Client: Which surface of the target does this antibody Fv cover?

Consultant: A patch made mostly of loops on the type-2 ice-structuring protein of Hemitripterus americanus. All structures and binding effects discussed here are computed, not measured.

Client: The target sequence is: QRAPPNCPAGWQPLGDRCIYYETTAMTWALAETNCMKLGGHLASIHSQEEHSFIQTLNAGVVWIGGSACLQAGAWTWSDGTPMNFRSWCSTKPDDVLAACCMQMTAAADQCWDDLPCPASHKSVCAMTF

The starting design is: VH: QVQLQESGPGLVKPSETLSLTCTVSGFSIIKYEWHWVRQAPGKGLEWLGVIYGGGTTIYNTPFTSRLTISVDTSKNQFSLKLSSVTAADTAVYYCAREYKQEFDHWGQGTLVTVSS VL: EIVLTQSPDFQSVTPKEKVTITCRASQSVNKSLHWYQQKPDQSPKLLIKHASTLVSGIPSRFSGSGSGTDFTLTINSLEAEDAATYYCQQSIMFPFTFGQGTKLEIK

This is the structural model for those sequences.
Amino acid sequence: QRAPPNCPAGWQPLGDRCIYYETTAMTWALAETNCMKLGGHLASIHSQEEHSFIQTLNAGVVWIGGSACLQAGAWTWSDGTPMNFRSWCSTKPDDVLAACCMQMTAAADQCWDDLPCPASHKSVCAMTF
Amino acid sequence: QVQLQESGPGLVKPSETLSLTCTVSGFSIIKYEWHWVRQAPGKGLEWLGVIYGGGTTIYNTPFTSRLTISVDTSKNQFSLKLSSVTAADTAVYYCAREYKQEFDHWGQGTLVTVSS
Amino acid sequence: EIVLTQSPDFQSVTPKEKVTITCRASQSVNKSLHWYQQKPDQSPKLLIKHASTLVSGIPSRFSGSGSGTDFTLTINSLEAEDAATYYCQQSIMFPFTFGQGTKLEIK
């Protein structure tokens, strides 16, 4: 922890994790599979500081690792970490059955929104070393 | 009409288990996040934990060893059990619905007194 | 854990006057801060959601402002029925936390 992690080329350090902005748009499921092939998952976010850092990598809509597709209303991170931190937009989540995948929005604060999983977006991957 | 109603014994002996049920009408319990909050006499509000309709729970740190929150979807109810109670657990207990990140509906509260 | 500190703890106020209550968070909660009113022997009632959005049915004399760590609840012309205890609450991070409360009484 005293030394920063050695992140692969193209990845940015954040605490004990490496973060990668994937600019190829894909569905949520393909984005998670892509992050897994790269050694990680779609990013989980556990503090305002982490959220703000990820904002420095992008300014638009990106998939992140939250989903509620296994159980409506039960949002979980794909990397299995607890969803202690929540940065939903003020009207979200809004319980639409087809919108069980989580994105950061293009709003200035990039608050979170639930969206249909087949929609195609850029994404953020994270891995722990 | 949307209602949450707490029920359970109002008196519990020390070292025993406090058990409460919140009955939900007007909403499907599966779709929302359901919370327990308590308030000791003359004191502020203290969040205890949350259960999702699917059964996933998150508890406030001081209570992780003593608190169990469960859901019964067939009765549209969720429940609280707090083991090994002391006088410090005397409080009004509220159930509440979280909708879009805020507590928009609360039960009327039930006082539970921990006394011999 | 995010600590919310309200000020003042107590205020005795004259009807028709402006009342300001503050809530300071120990770390940023962005706009995920909500205000509740609690009258004696009643459950809390949501007044302001997401820092500044007035809940339907709440009188317009109530307003909220702020973002990040510093938040304000304002009652622009206090009425006798506004005597109550007011709580702020953050929903950005579990565990959810409440401020210690601000009790308003009518002078």

How do they meet?

Consultant: Binder residues carry HC or LC for heavy or light chain, and unmarked residues are the target's. Numbering is sequential along each chain. LC CDR3 lies along N84 to R86, while HC CDR3 forms a salt bridge with R86 and reaches from W88 to D94.

Client: Does the first round, LC F to L at position 96, make the association less stable?

Consultant: LC F96 only grazes R86. With leucine, the predicted association becomes more stable, and this becomes the reference, the design that further edits build on. Leucine also grazes R86, while LC S91 gains a backbone hydrogen bond to it and HC Q101 loses its packing against W88. A smaller side chain may let the loop settle around R86.

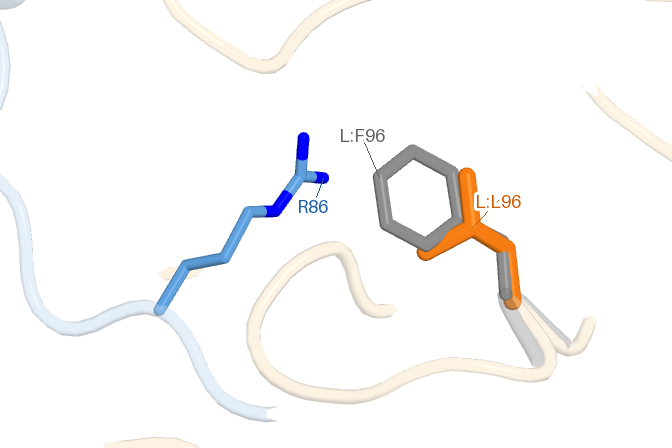
LC F to L at position 96 beside R86, with the old side chain gray, the new orange and target residues blue. In every panel, a dashed line is a polar contact in that particular model; the text counts only contacts that most of the models share.

Client: How does a variant fare with LC M to Y at position 93, F to Q at 94 and L to D at 96?

Consultant: LC M93 rests against F85, LC F94 against N84 and R86, and LC L96 skims R86. The variant is predicted to fare worse, so the reference stays. LC Y93 adds contacts with S47 and Q48, LC Q94 keeps the old ones, and LC D96 forms a salt bridge with R86. Burying polar groups may cost more than it returns, but no edit can be singled out.

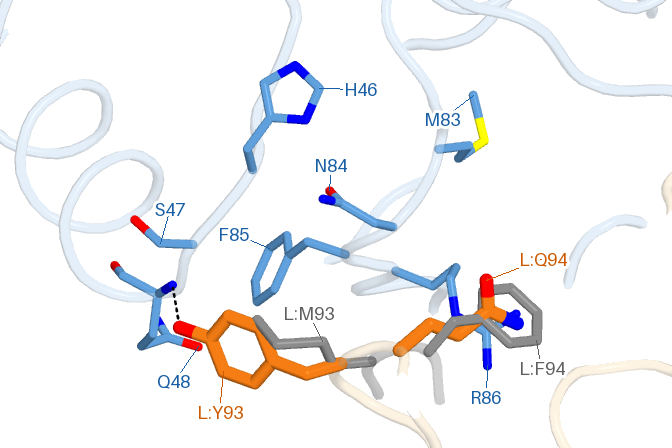
LC M to Y at position 93 and F to Q at 94, near S47, Q48 and N84 to R86.

Client: Does LC H to L at position 50 make a better binder?

Consultant: LC H50, in CDR2, lies against S90 and hydrogen-bonds to its backbone. The prediction is a worse binder. Leucine hardly reaches S90 and its side chain cannot hydrogen-bond, which probably explains the loss.

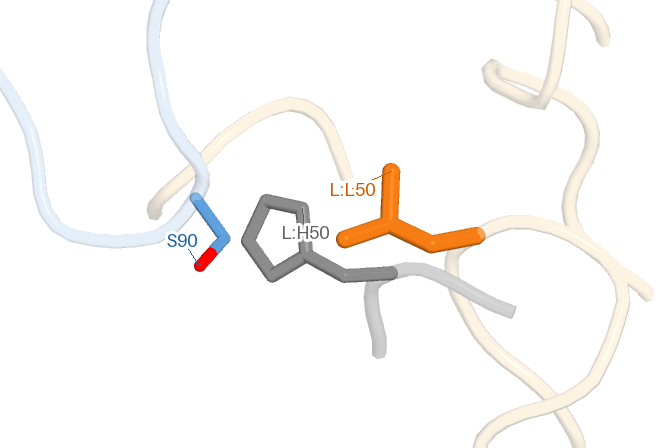
LC H to L at position 50, beside S90.

Client: Does LC M to F at position 93 do anything to binding?

Consultant: LC M93 leans on F85. The edit greatly weakens predicted binding, leaving no reliable placement from which to read contacts. A rigid ring may fit less easily than flexible methionine, though tyrosine does find a place here when its neighbours also change.

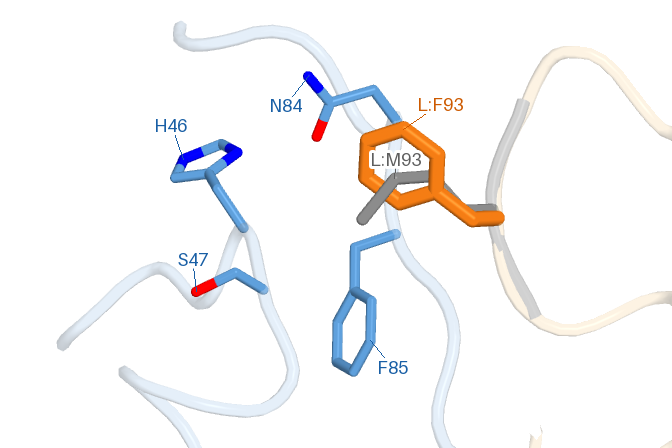
LC M to F at position 93, near H46, S47, N84 and F85.

Client: How is the favourability of binding affected by LC I to Y at position 92, M to T at 93 and F to L at 94?

Consultant: LC I92 and LC M93 contact F85, and the backbones of LC I92 and LC F94 pair with R86 and N84. Computed favourability drops sharply, again without a trustworthy pose. Disturbed packing around F85 is plausible, but the edits cannot be separated.

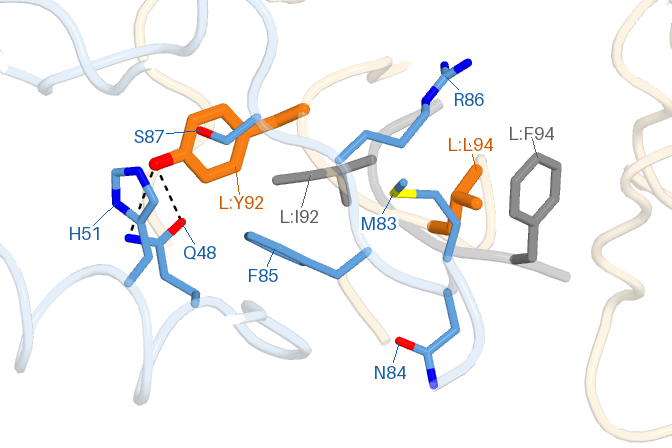
LC I to Y at position 92 and F to L at 94, near Q48 and M83 to S87.

Client: Take HC K to R at position 100, with LC S to N at 32 and LC F to M at 94. Is the association less stable?

Consultant: HC K100 touches T91, LC S32 has no lasting contact, and LC F94 lies on N84 and R86. The modelled association becomes more stable, and all three edits enter the reference. HC R100 hydrogen-bonds to the T91 and P93 backbones, lies along T91 and K92, and forms a salt bridge with D94. LC N32 brushes R86 and W88, and LC M94 preserves the earlier contacts. Arginine's broad, charged tip probably suits this loop, though the credit may be shared.

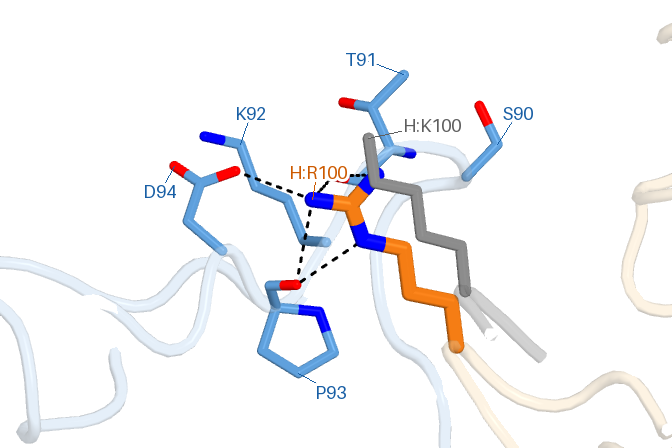
HC K to R at position 100, beside S90 to D94.

Client: How does HC Q to P at position 101 fare against the reference?

Consultant: HC Q101 nestles against R86 and W88, hydrogen-bonding to their backbones. The variant fares far worse in the prediction. Proline keeps only a faint contact with R86. It cannot donate hydrogen bonds and may bend the loop, since HC R100 also loses T91.

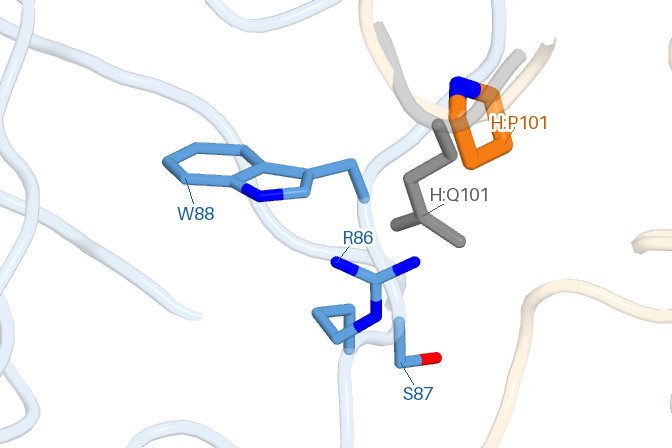
HC Q to P at position 101, beside R86, S87 and W88.

Client: Does HC R to K at position 100 make a better binder?

Consultant: HC R100 engages T91 through D94. Lysine gives a slightly worse predicted binder, retaining just the packing against T91. This round isolates a modest benefit from arginine and suggests that charge alone does not supply it.

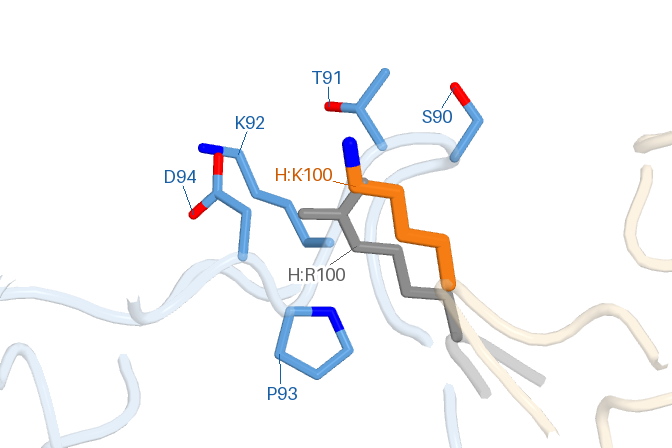
HC R to K at position 100, beside S90 to D94.

Client: Does combining HC Y to V at position 52, E to W at 98 and R to W at 100 do anything?

Consultant: HC Y52 hydrogen-bonds to the M83 backbone, while HC E98 and HC R100 pair with the charges of R86 and D94. The predicted effect is about neutral, and the reference stays. HC V52 meets A74, HC W98 grazes R86, and HC W100 covers G73, P93 and V96. New packing, plus a salt bridge from HC E33 to R86, may offset the lost polar bonds.

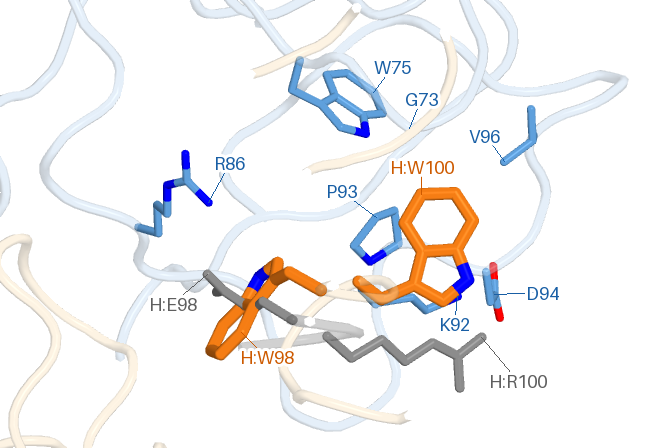
HC R to W at position 100 and E to W at 98, near G73, R86, P93 and V96.

Client: How does LC I to A at position 92 affect the favourability of binding?

Consultant: LC I92 presses on F85 and pairs backbones with R86. Predicted favourability goes down. Alanine keeps the backbone bond but loses F85, so nonpolar reach probably matters here.

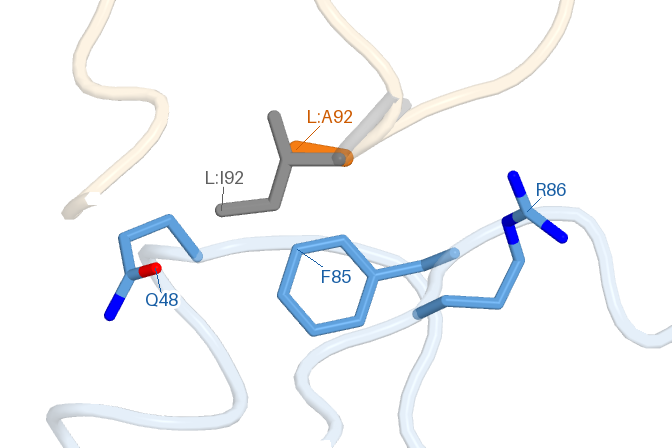
LC I to A at position 92, near Q48, F85 and R86.

Client: Does LC N to G at position 30 make the association less stable?

Consultant: LC N30, in CDR1, hydrogen-bonds to Q48 on a target helix. The association is computed to be slightly less stable. Glycine makes no lasting contact, suggesting that the bond helps a little.

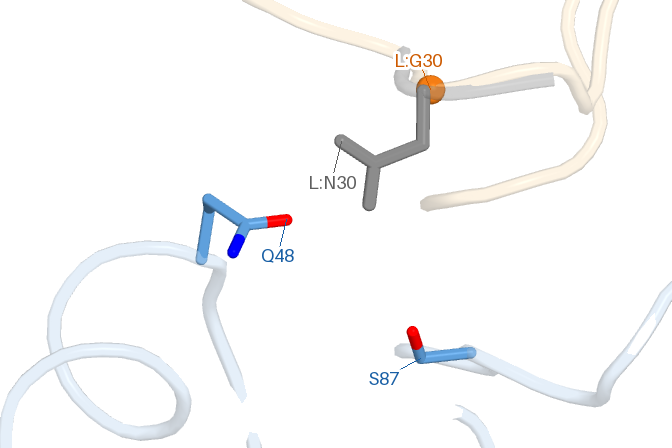
LC N to G at position 30, near Q48 and S87.

Client: How does LC S to Q at position 91 fare?

Consultant: LC S91 bonds to R86 through its own backbone. The variant is expected to fare about equally and is not kept. Glutamine retains that bond, presumably because it needs no particular side chain.

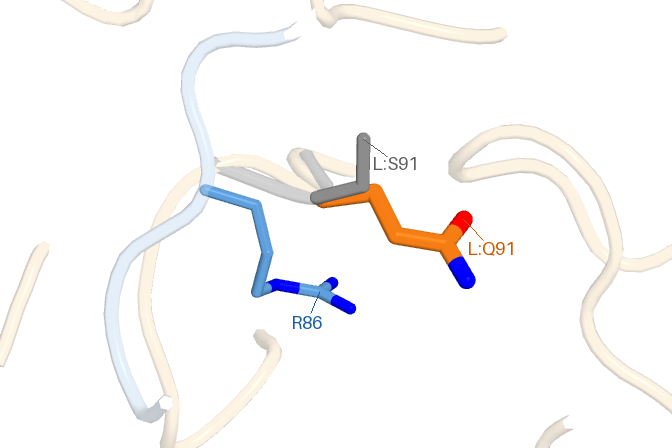
LC S to Q at position 91, beside R86.

Client: Does HC T to I at position 56 make a better binder?

Consultant: HC T56, in CDR2, has no regular partner on the target. The edit gives a better predicted binder and joins the reference. Isoleucine merely brushes T76, so the contacts do not explain the gain.

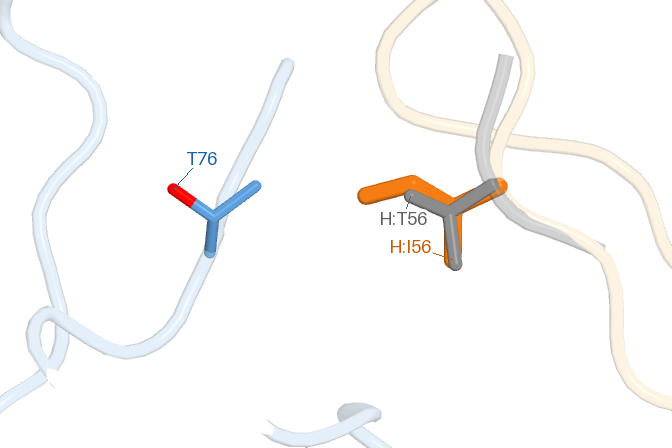
HC T to I at position 56, beside T76.

Client: On this reference, does LC N to G at position 30 do anything?

Consultant: LC N30 still bonds to Q48. The edit slightly weakens predicted binding. That bond disappears again, supporting the earlier inference.

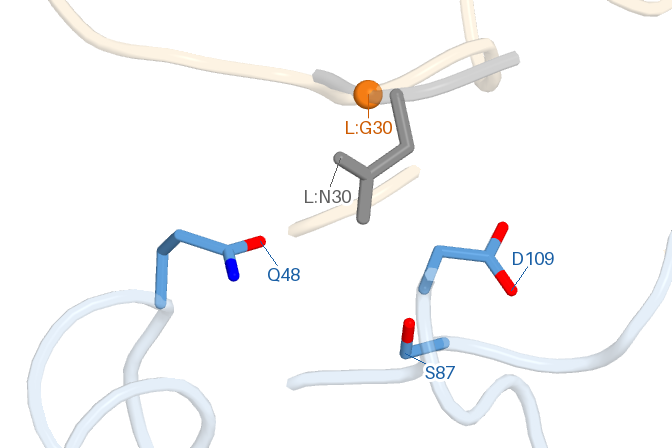
LC N to G at position 30, near Q48, S87 and D109.

Client: Which design comes out best overall?

Consultant: The one carrying HC I56, HC R100, LC N32, LC M94 and LC L96, predicted to bind far better than the start: VH: QVQLQESGPGLVKPSETLSLTCTVSGFSIIKYEWHWVRQAPGKGLEWLGVIYGGGITIYNTPFTSRLTISVDTSKNQFSLKLSSVTAADTAVYYCAREYRQEFDHWGQGTLVTVSS VL: EIVLTQSPDFQSVTPKEKVTITCRASQSVNKNLHWYQQKPDQSPKLLIKHASTLVSGIPSRFSGSGSGTDFTLTINSLEAEDAATYYCQQSIMMPLTFGQGTKLEIK

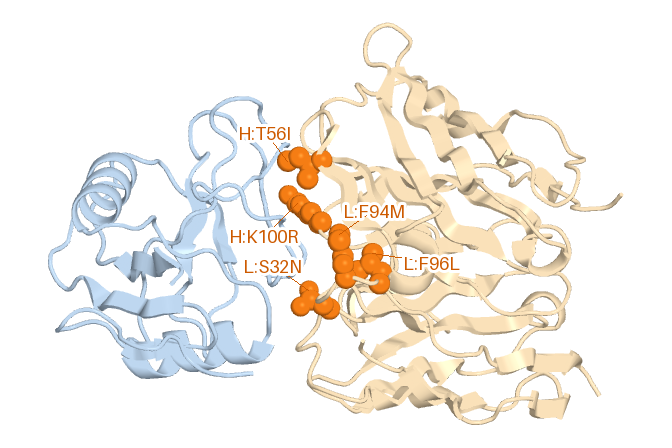
The whole final complex, target pale blue and binder pale orange, with side chains that differ from the start as orange spheres.

Client: What does this target want from a binder?

Consultant: The predictions favour nonpolar, non-aromatic side chains along N84 to R86: LC I92, LC M93 and LC M94, with LC L96 nearby. For the backbone from R86 to P93, they favour hydrogen-bonding side chains, namely HC Q101, LC H50 and HC R100. R86 has an acidic partner in HC E98, although a combined replacement including HC positions 98 and 100 is tolerated. At the edges, they prefer HC I56 and, mildly, LC N30.

They argue most against proline at HC 101, phenylalanine at LC 93 and the joint rewrite of LC 92 to 94, and also against shortening LC I92 or placing leucine at LC 50. Added contacts alone do not ensure better predicted binding.